# Nanobody substitutions against GrpE

The target is the nucleotide exchange factor GrpE from Chitinophagaceae.

Target sequence: MQHTLAIINQVFEIKQKLEQDNLAGKFERNFNRLFSAFEEEGYTCNNPLGERYTDSRSDCTANIVGRESKNMMITQVIKPIIYQKENGALTLIQKGIVIVESK

Starting nanobody, numbered sequentially along the chain: EVQLVESGGGLVQAGGSLRLSCAASGFSVEGLFATWYRQAPGKEREWVAAIYLDDSTKYADSVKGRFTISRDNSKNTVYLQMNSLKPEDTAVYYCNVLEVDPLGKIYNYWGQGTQVTVSS

Predicted starting complex, target first:
Amino acid sequence: MQHTLAIINQVFEIKQKLEQDNLAGKFERNFNRLFSAFEEEGYTCNNPLGERYTDSRSDCTANIVGRESKNMMITQVIKPIIYQKENGALTLIQKGIVIVESK
Amino acid sequence: EVQLVESGGGLVQAGGSLRLSCAASGFSVEGLFATWYRQAPGKEREWVAAIYLDDSTKYADSVKGRFTISRDNSKNTVYLQMNSLKPEDTAVYYCNVLEVDPLGKIYNYWGQGTQVTVSS
Repeated sequence: MQHTLAIINQVFEIKQKLEQDNLAGKFERNFNRLFSAFEEEGYTCNNPLGERYTDSRSDCTANIVGRESKNMMITQVIKPIIYQKENGALTLIQKGIVIVESK
Repeated sequence: EVQLVESGGGLVQAGGSLRLSCAASGFSVEGLFATWYRQAPGKEREWVAAIYLDDSTKYADSVKGRFTISRDNSKNTVYLQMNSLKPEDTAVYYCNVLEVDPLGKIYNYWGQGTQVTVSS
């Protein structure tokens, strides 16, 4: 449980760093297999990058850059949203930790 | 024990410069999201600048081109270089650093603030 979350978070972080350097394509098959393995163990990892942020969503903790507005967007993701499947139900076990900005 | 300590504030004439320091102890600032805020008397706290995990930076329009946020990992310190200071920049300046551990626990570290006063 705790170790699995830490592993998922590290894999997510490595993927993001490779994407920032335009190197993630070389490892696309590896990442696809890693996240498939996590899903086989009951963990779904969602990246909310580019989604709209509102106070009504309960799946992310936001850190605001700049002025607050009604039109906030997720511009960086520090930690992904993670669900665990138990007895056929999905439970949120990690909120996304995100940076949000106007526009 | 974990601390953030701001320093470098003071009284300066308009057009002058100051460099604020935000020194961390008990944790590393390397690769962390860091932010400067300021609060003038009777006003709400205002975001000033941010440095992101990849060292990219963003600035409030009111300080863009005059202020520079930076990080020195060898000194475990975040800086705010303030040039061409205006009386409107008078405020207490606060540093914030966001640390997120491998299990997703959030640590929001704040300093106590440093006063900047810009005289006309």

All structures and changes in binding described here are computed predictions, and none has been checked by experiment.

## The CDR loops

Q: Step 1 makes the substitution F33→W in the binder's CDR1. How does the larger ring fare?

A: It ranks worse than the start, which remains the incumbent, the best design so far. Neither version can be placed reliably on the target, so contacts cannot explain the difference.

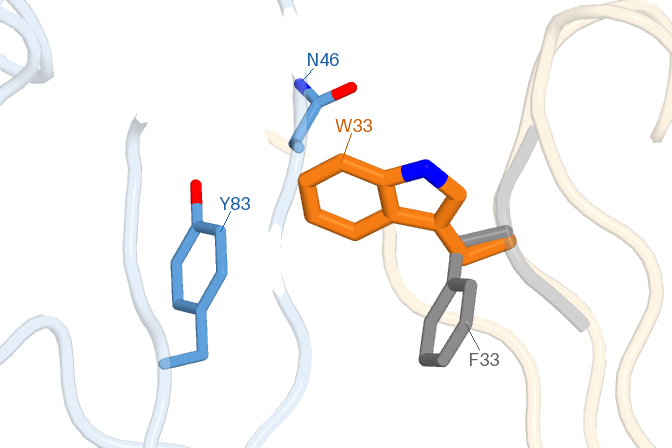
F33→W near target N46 and Y83, with the old binder laid onto the new pose; close-ups show the old side chain gray, the new one orange and target residues blue. Here and below, any dashes link polar atoms that lie close in one sampled model; the description keeps to bonds found in a majority of the models.

Q: What does V100→T, in CDR3, do in step 2?

A: The modelled interface improves, and this variant becomes the incumbent. The binder now takes a definite position, with its T100 against target K79 and I97. Threonine keeps valine's branched shape and adds a hydroxyl, which may suit a site beside a lysine.

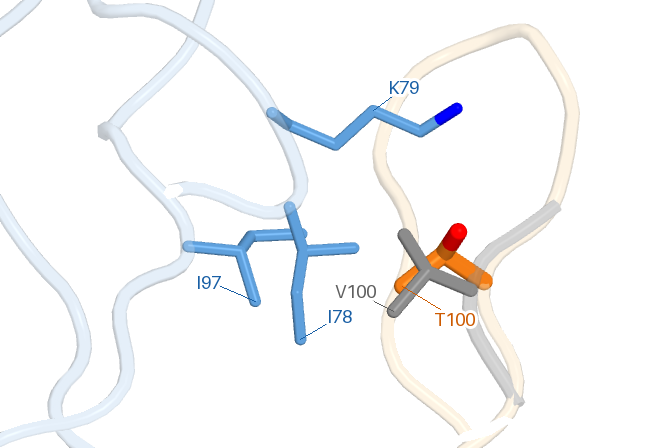
V100→T with target I78, K79 and I97.

Q: Step 3 tries L53→W in CDR2. What follows?

A: The variant is predicted to bind far worse. Binder L53 rests against target I78, whereas the tryptophan version has no dependable placement. The indole may be too bulky for this spot.

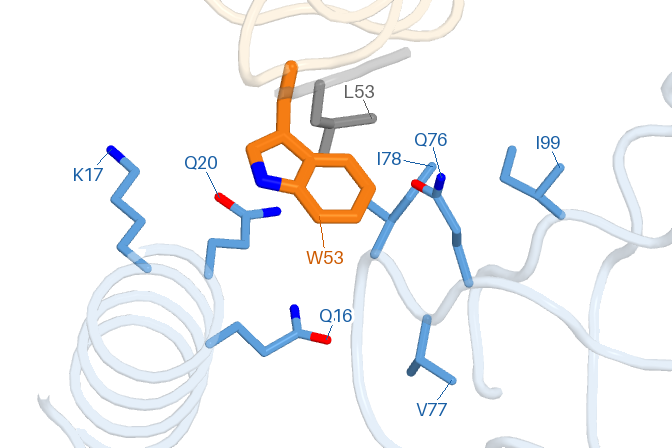
L53→W among target Q20, Q76, I78 and I99.

Q: Step 4 combines K58→R/L98→N/L103→I across CDR2 and CDR3. How does the set rank?

A: Far worse, and it is dropped. In the incumbent, binder K58 forms a salt bridge with target E101, binder L98 grazes target N63, I78 and I97, and binder L103 lies against target Q2 and L5. The variant's placement is uncertain, and no single substitution can be blamed.

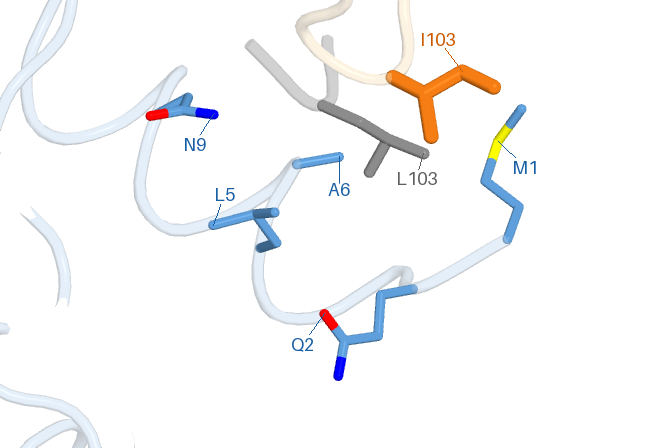
L103→I near target Q2, L5, A6 and N9, with the variant laid onto the earlier design's pose.

Q: In step 5, D101→E lengthens an acidic CDR3 side chain. What is the effect?

A: It is expected to hurt greatly. Binder D101 only brushes target K79, yet with glutamate the complex is no longer modelled with confidence. So faint a contact does not explain the loss; aspartate may help shape the loop.

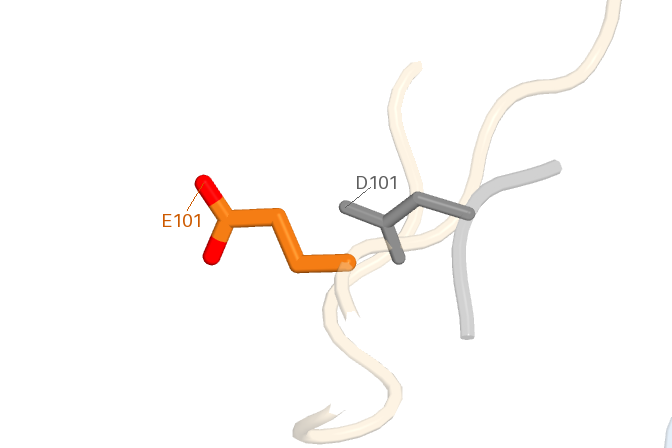
D101→E, with no target residue close enough to be drawn.

Q: Step 6 takes K58→R alone. How does this CDR2 variant compare?

A: It is predicted to bind better, and R58 is carried forward. Like lysine, arginine lies against target V65 and E101 and makes the salt bridge to E101. Nearby, binder Y52 gains contact with target E101, and binder D54 gains a hydrogen bond to target Q76. The broader charged group may let CDR2 settle more favorably. The loss in step 4 therefore probably involves its other substitutions.

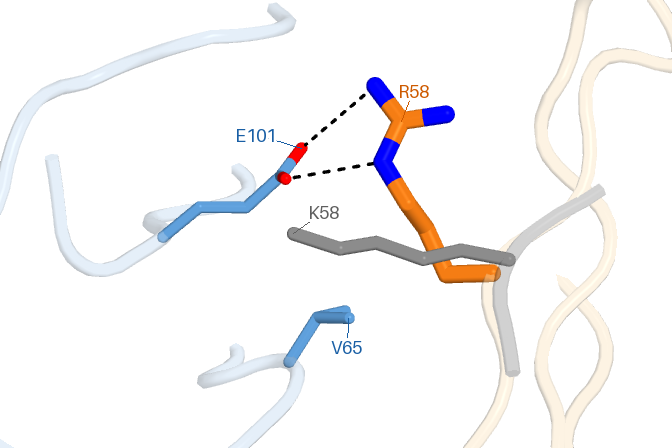
K58→R with target V65 and E101.

## CDR1 and the base of CDR3

Q: Step 7 puts F33→I into CDR1. What happens?

A: The modelled interface deteriorates sharply. Binder F33 covers V65 and I99, hydrophobic residues on the target's strands, while isoleucine leaves no convincing binding arrangement. A shorter, branched side chain probably cannot span that surface.

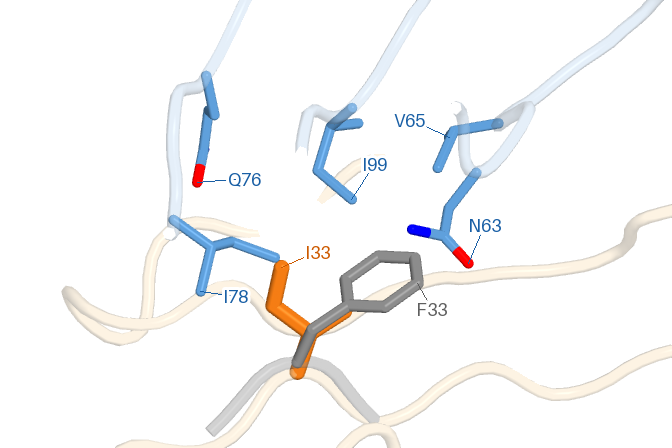
F33→I beside target N63, V65, I78 and I99.

Q: How does L98→I, an exchange of isomers in CDR3, fare in step 8?

A: It ranks worse. Both side chains make only glancing contact with target N63 and I78, so the contacts offer no explanation. Branching closer to the backbone may suit the base of the loop less well.

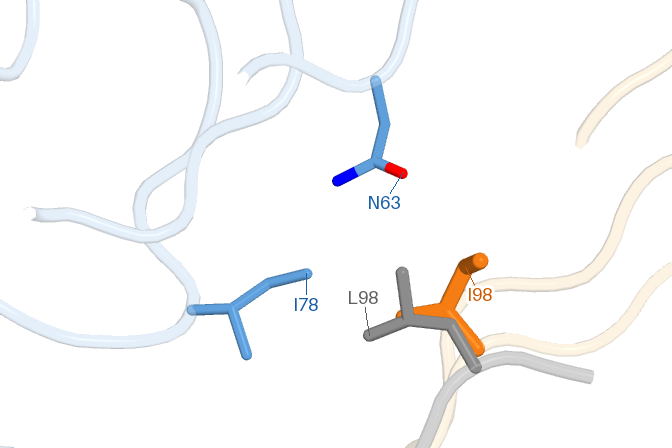
L98→I with target N63 and I78.

Q: Step 9 tries F33→M in CDR1. What does a flexible side chain do here?

A: Predicted binding is far worse. The fit of binder F33 against target V65 and I99 gives way to an uncertain placement. Together with tryptophan and isoleucine, this suggests that phenylalanine's size and flat shape matter beyond hydrophobicity alone.

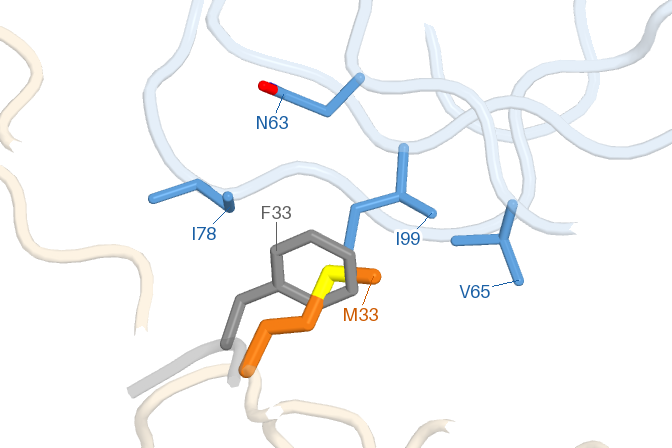
F33→M near target N63, V65, I78 and I99.

## Around the tip of CDR3

Q: Step 10 introduces a charge into CDR3 with L103→D. What is expected?

A: The substitution is expected to hurt. Binder L103 sits against Q2 and L5 on a target helix, whereas aspartate merely skims those residues and target Q94. A short, charged side chain is probably a poor partner for the helix's nonpolar surface.

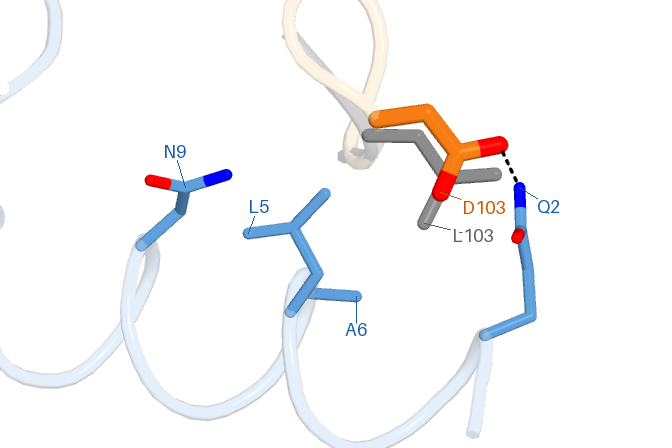
L103→D beside target Q2, L5, A6 and N9.

Q: In step 11, T100→S removes a methyl group from CDR3. How does it rank?

A: Worse than the incumbent. Serine still meets target K79 but loses target I97, and binder I106 loses its contact with target T61. The methyl seems to fill space against I97 and may steady the loop.

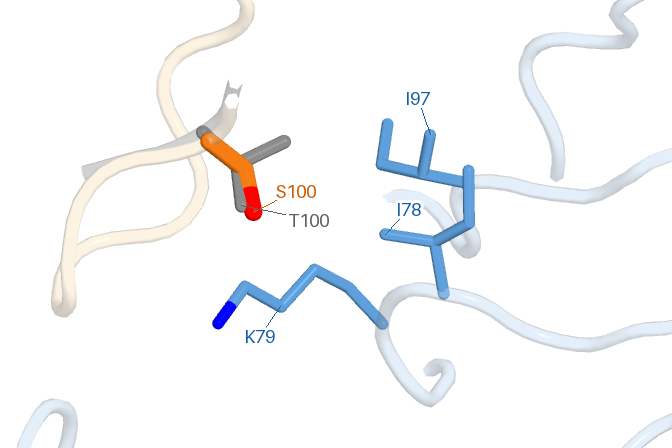
T100→S with target I78, K79 and I97.

Q: In step 12, G104→A adds a methyl group to CDR3. How does it rank?

A: Far better, and A104 joins T100 and R58 in the incumbent. Glycine only grazes target N9, K79, Q94 and I97, while alanine fits against K79 and Q94. Binder A50 also gains contact with target V65. The methyl plausibly fills a small gap while making the loop less flexible.

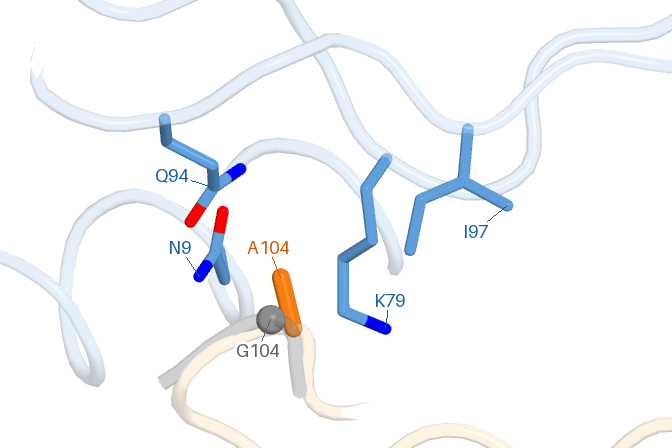
G104→A among target N9, K79, Q94 and I97.

## CDR2 and CDR3 along the target's strands

Q: Step 13 makes Y52→N in CDR2. What becomes of the interface?

A: In the model it deteriorates greatly. Binder Y52 lies across target V65, Q76, I99 and E101 and hydrogen-bonds to E101; asparagine offers just a hydrogen bond to Q76. Binder A50 leaves target V65, although binder T100 gains target I78. A small polar residue probably supplies too little nonpolar bulk here.

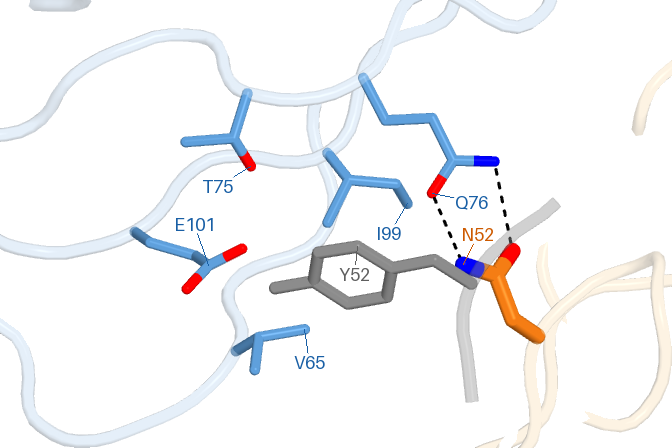
Y52→N with target V65, Q76, I99 and E101.

Q: What comes of T100→I, in CDR3, in step 14?

A: The variant is predicted to bind far worse. In the current incumbent, binder T100 hydrogen-bonds to target K79 and touches target I97. Isoleucine contacts target I78, K79 and I97 but cannot make that bond. The lost hydroxyl, the added bulk or both may be responsible, so wider contact need not mean a better fit.

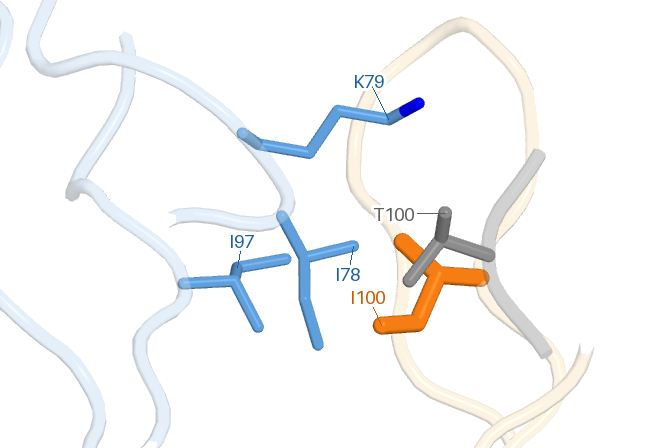
T100→I beside target I78, K79 and I97.

Q: Step 15 places an amide in CDR2 with L53→Q. How does it compare?

A: It ranks far worse. Contact with target I78 is traded for a hydrogen bond to target Q76, and the binder shifts. Binder Y37 now hydrogen-bonds to the backbone of target I64, and binder L98 and N108 engage target N63. However, binder A50, Y52 and D54 lose contact with target V65, E101 and Q20, respectively. With step 3, this suggests that a medium-sized hydrophobic residue holds CDR2 in place.

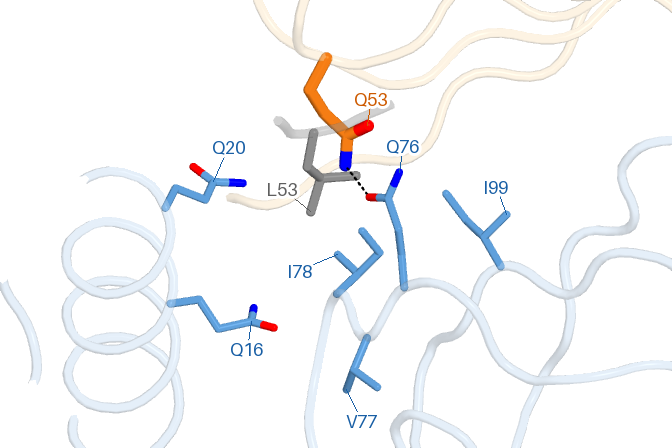
L53→Q near target Q20, Q76, I78 and I99.

Q: Step 16 tries A104→P in CDR3. What is the outcome?

A: Proline is expected to hurt badly. It keeps alanine's contact with target Q94 but exchanges target K79 for L5. Binder T100 gains target I78 while losing its hydrogen bond to K79, and binder L103 leaves target A6. Proline's ring probably bends the loop in a way that alanine does not.

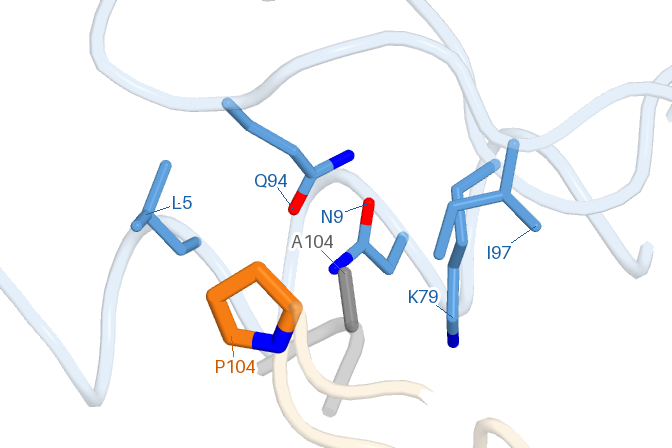
A104→P among target L5, K79, Q94 and I97.

Q: Step 17 combines Y52→L/S56→R/T100→V across CDR2 and CDR3. How does the set fare?

A: The modelled interface improves, and all three pass into the incumbent. Binder L52 keeps only target Q76 from tyrosine's contacts. Binder R56 brushes target T75 as well as the Q76 that serine grazed. Binder V100 gives up the hydrogen bond and nestles against target I78, K79 and I97.

Elsewhere, binder F33 gains target N63, binder L53 gains packing and a backbone hydrogen bond with target Q76, and binder A50 loses target V65. A closer seating of CDR2 may outweigh the losses, but no substitution can be credited alone. Valine ranks below threonine in step 2, so either its effect depends on context or the other substitutions compensate.

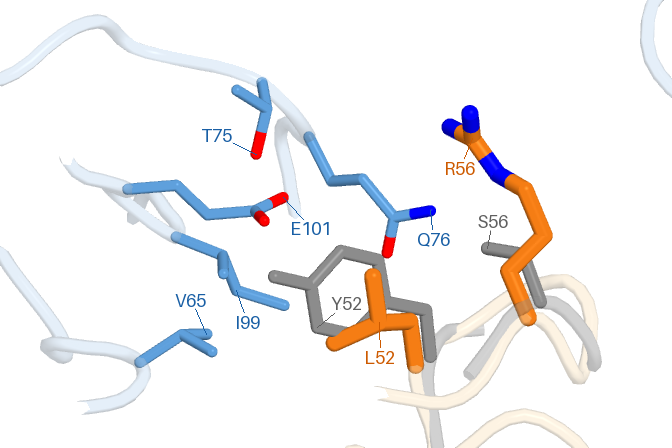
Y52→L/S56→R with target V65, T75, Q76, I99 and E101.

Q: Step 18 alters each CDR with F33→M/L52→V/L103→D. What results?

A: Predicted binding is far worse. Binder M33 keeps target V65 and I99 but loses N63, while binder V52 adds target I99 to Q76. Binder D103 replaces packing against target Q2 and A6 with faint contacts to A6, N9 and Q94. Binder A50 regains target V65, but binder R58 comes near the like charge of target K103. The causes cannot be separated, though F33→M and L103→D each rank lower when tried alone.

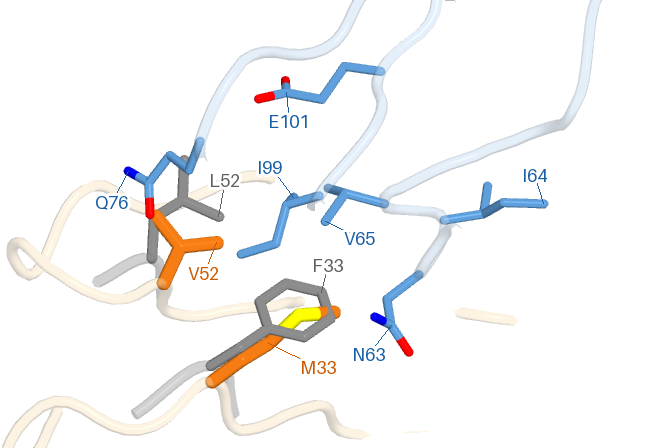
F33→M/L52→V beside target N63, V65, Q76 and I99.

Q: What does L53→I, in CDR2, do in step 19?

A: It ranks about the same, so the incumbent keeps leucine. Isoleucine preserves the backbone hydrogen bond to target Q76 and the packing against Q76 and I78, losing only target I99. Similar size and hydrophobicity appear sufficient here.

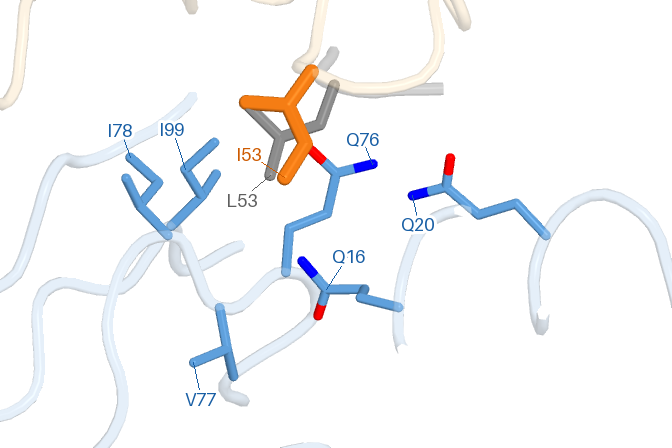
L53→I with target Q20, Q76, I78 and I99.

## The whole interface

The best design comes from step 17 and ranks far better than the start. It carries Y52→L/S56→R/K58→R/G104→A, with position 100 back at valine, and its interface is modelled with confidence.

Final sequence: EVQLVESGGGLVQAGGSLRLSCAASGFSVEGLFATWYRQAPGKEREWVAAILLDDRTRYADSVKGRFTISRDNSKNTVYLQMNSLKPEDTAVYYCNVLEVDPLAKIYNYWGQGTQVTVSS

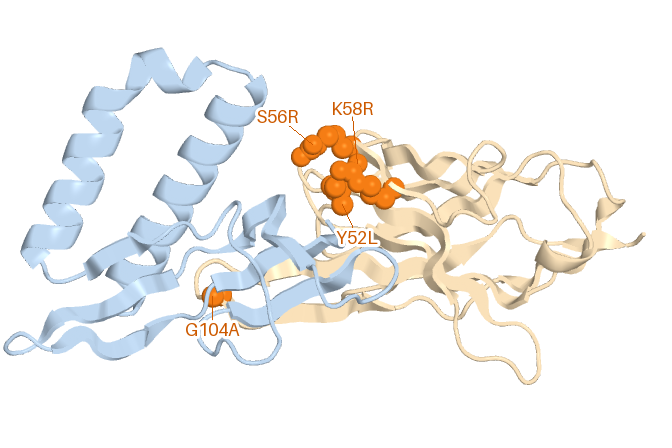
The final complex, with the target pale blue, the binder pale orange and side chains that differ from the start as orange spheres.

The predictions favor closely sized nonpolar side chains over the target's strands. Binder position 33 prefers phenylalanine, against target N63, V65 and I99. Position 53 takes leucine or isoleucine against target I78, and position 100 takes a small branched residue, valine or threonine, beside target K79 and I97. Alanine at 104, against target K79 and Q94, gives the clearest predicted gain. Binder L98, I106 and framework W47 extend the packing to target N63, T61 and V65, respectively.

Around this core, the models favor binder R58 paired with target E101, and binder L103 against the target helix. Target Q76 forms hydrogen bonds with binder L53 and D54 and touches position 52, where leucine or tyrosine appears suitable. Binder P102 adds a backbone hydrogen bond with target N9.

In the binder, the predictions argue against extra bulk at 33, 53 or 100, aliphatic replacements for F33, serine at 100 and proline at 104. They also disfavor trading nonpolar contact for the polar side chains tried at 52, 53 and 103. Even L98 and D101, with their modest contacts, are best left alone, since conservative substitutions at both are expected to hurt.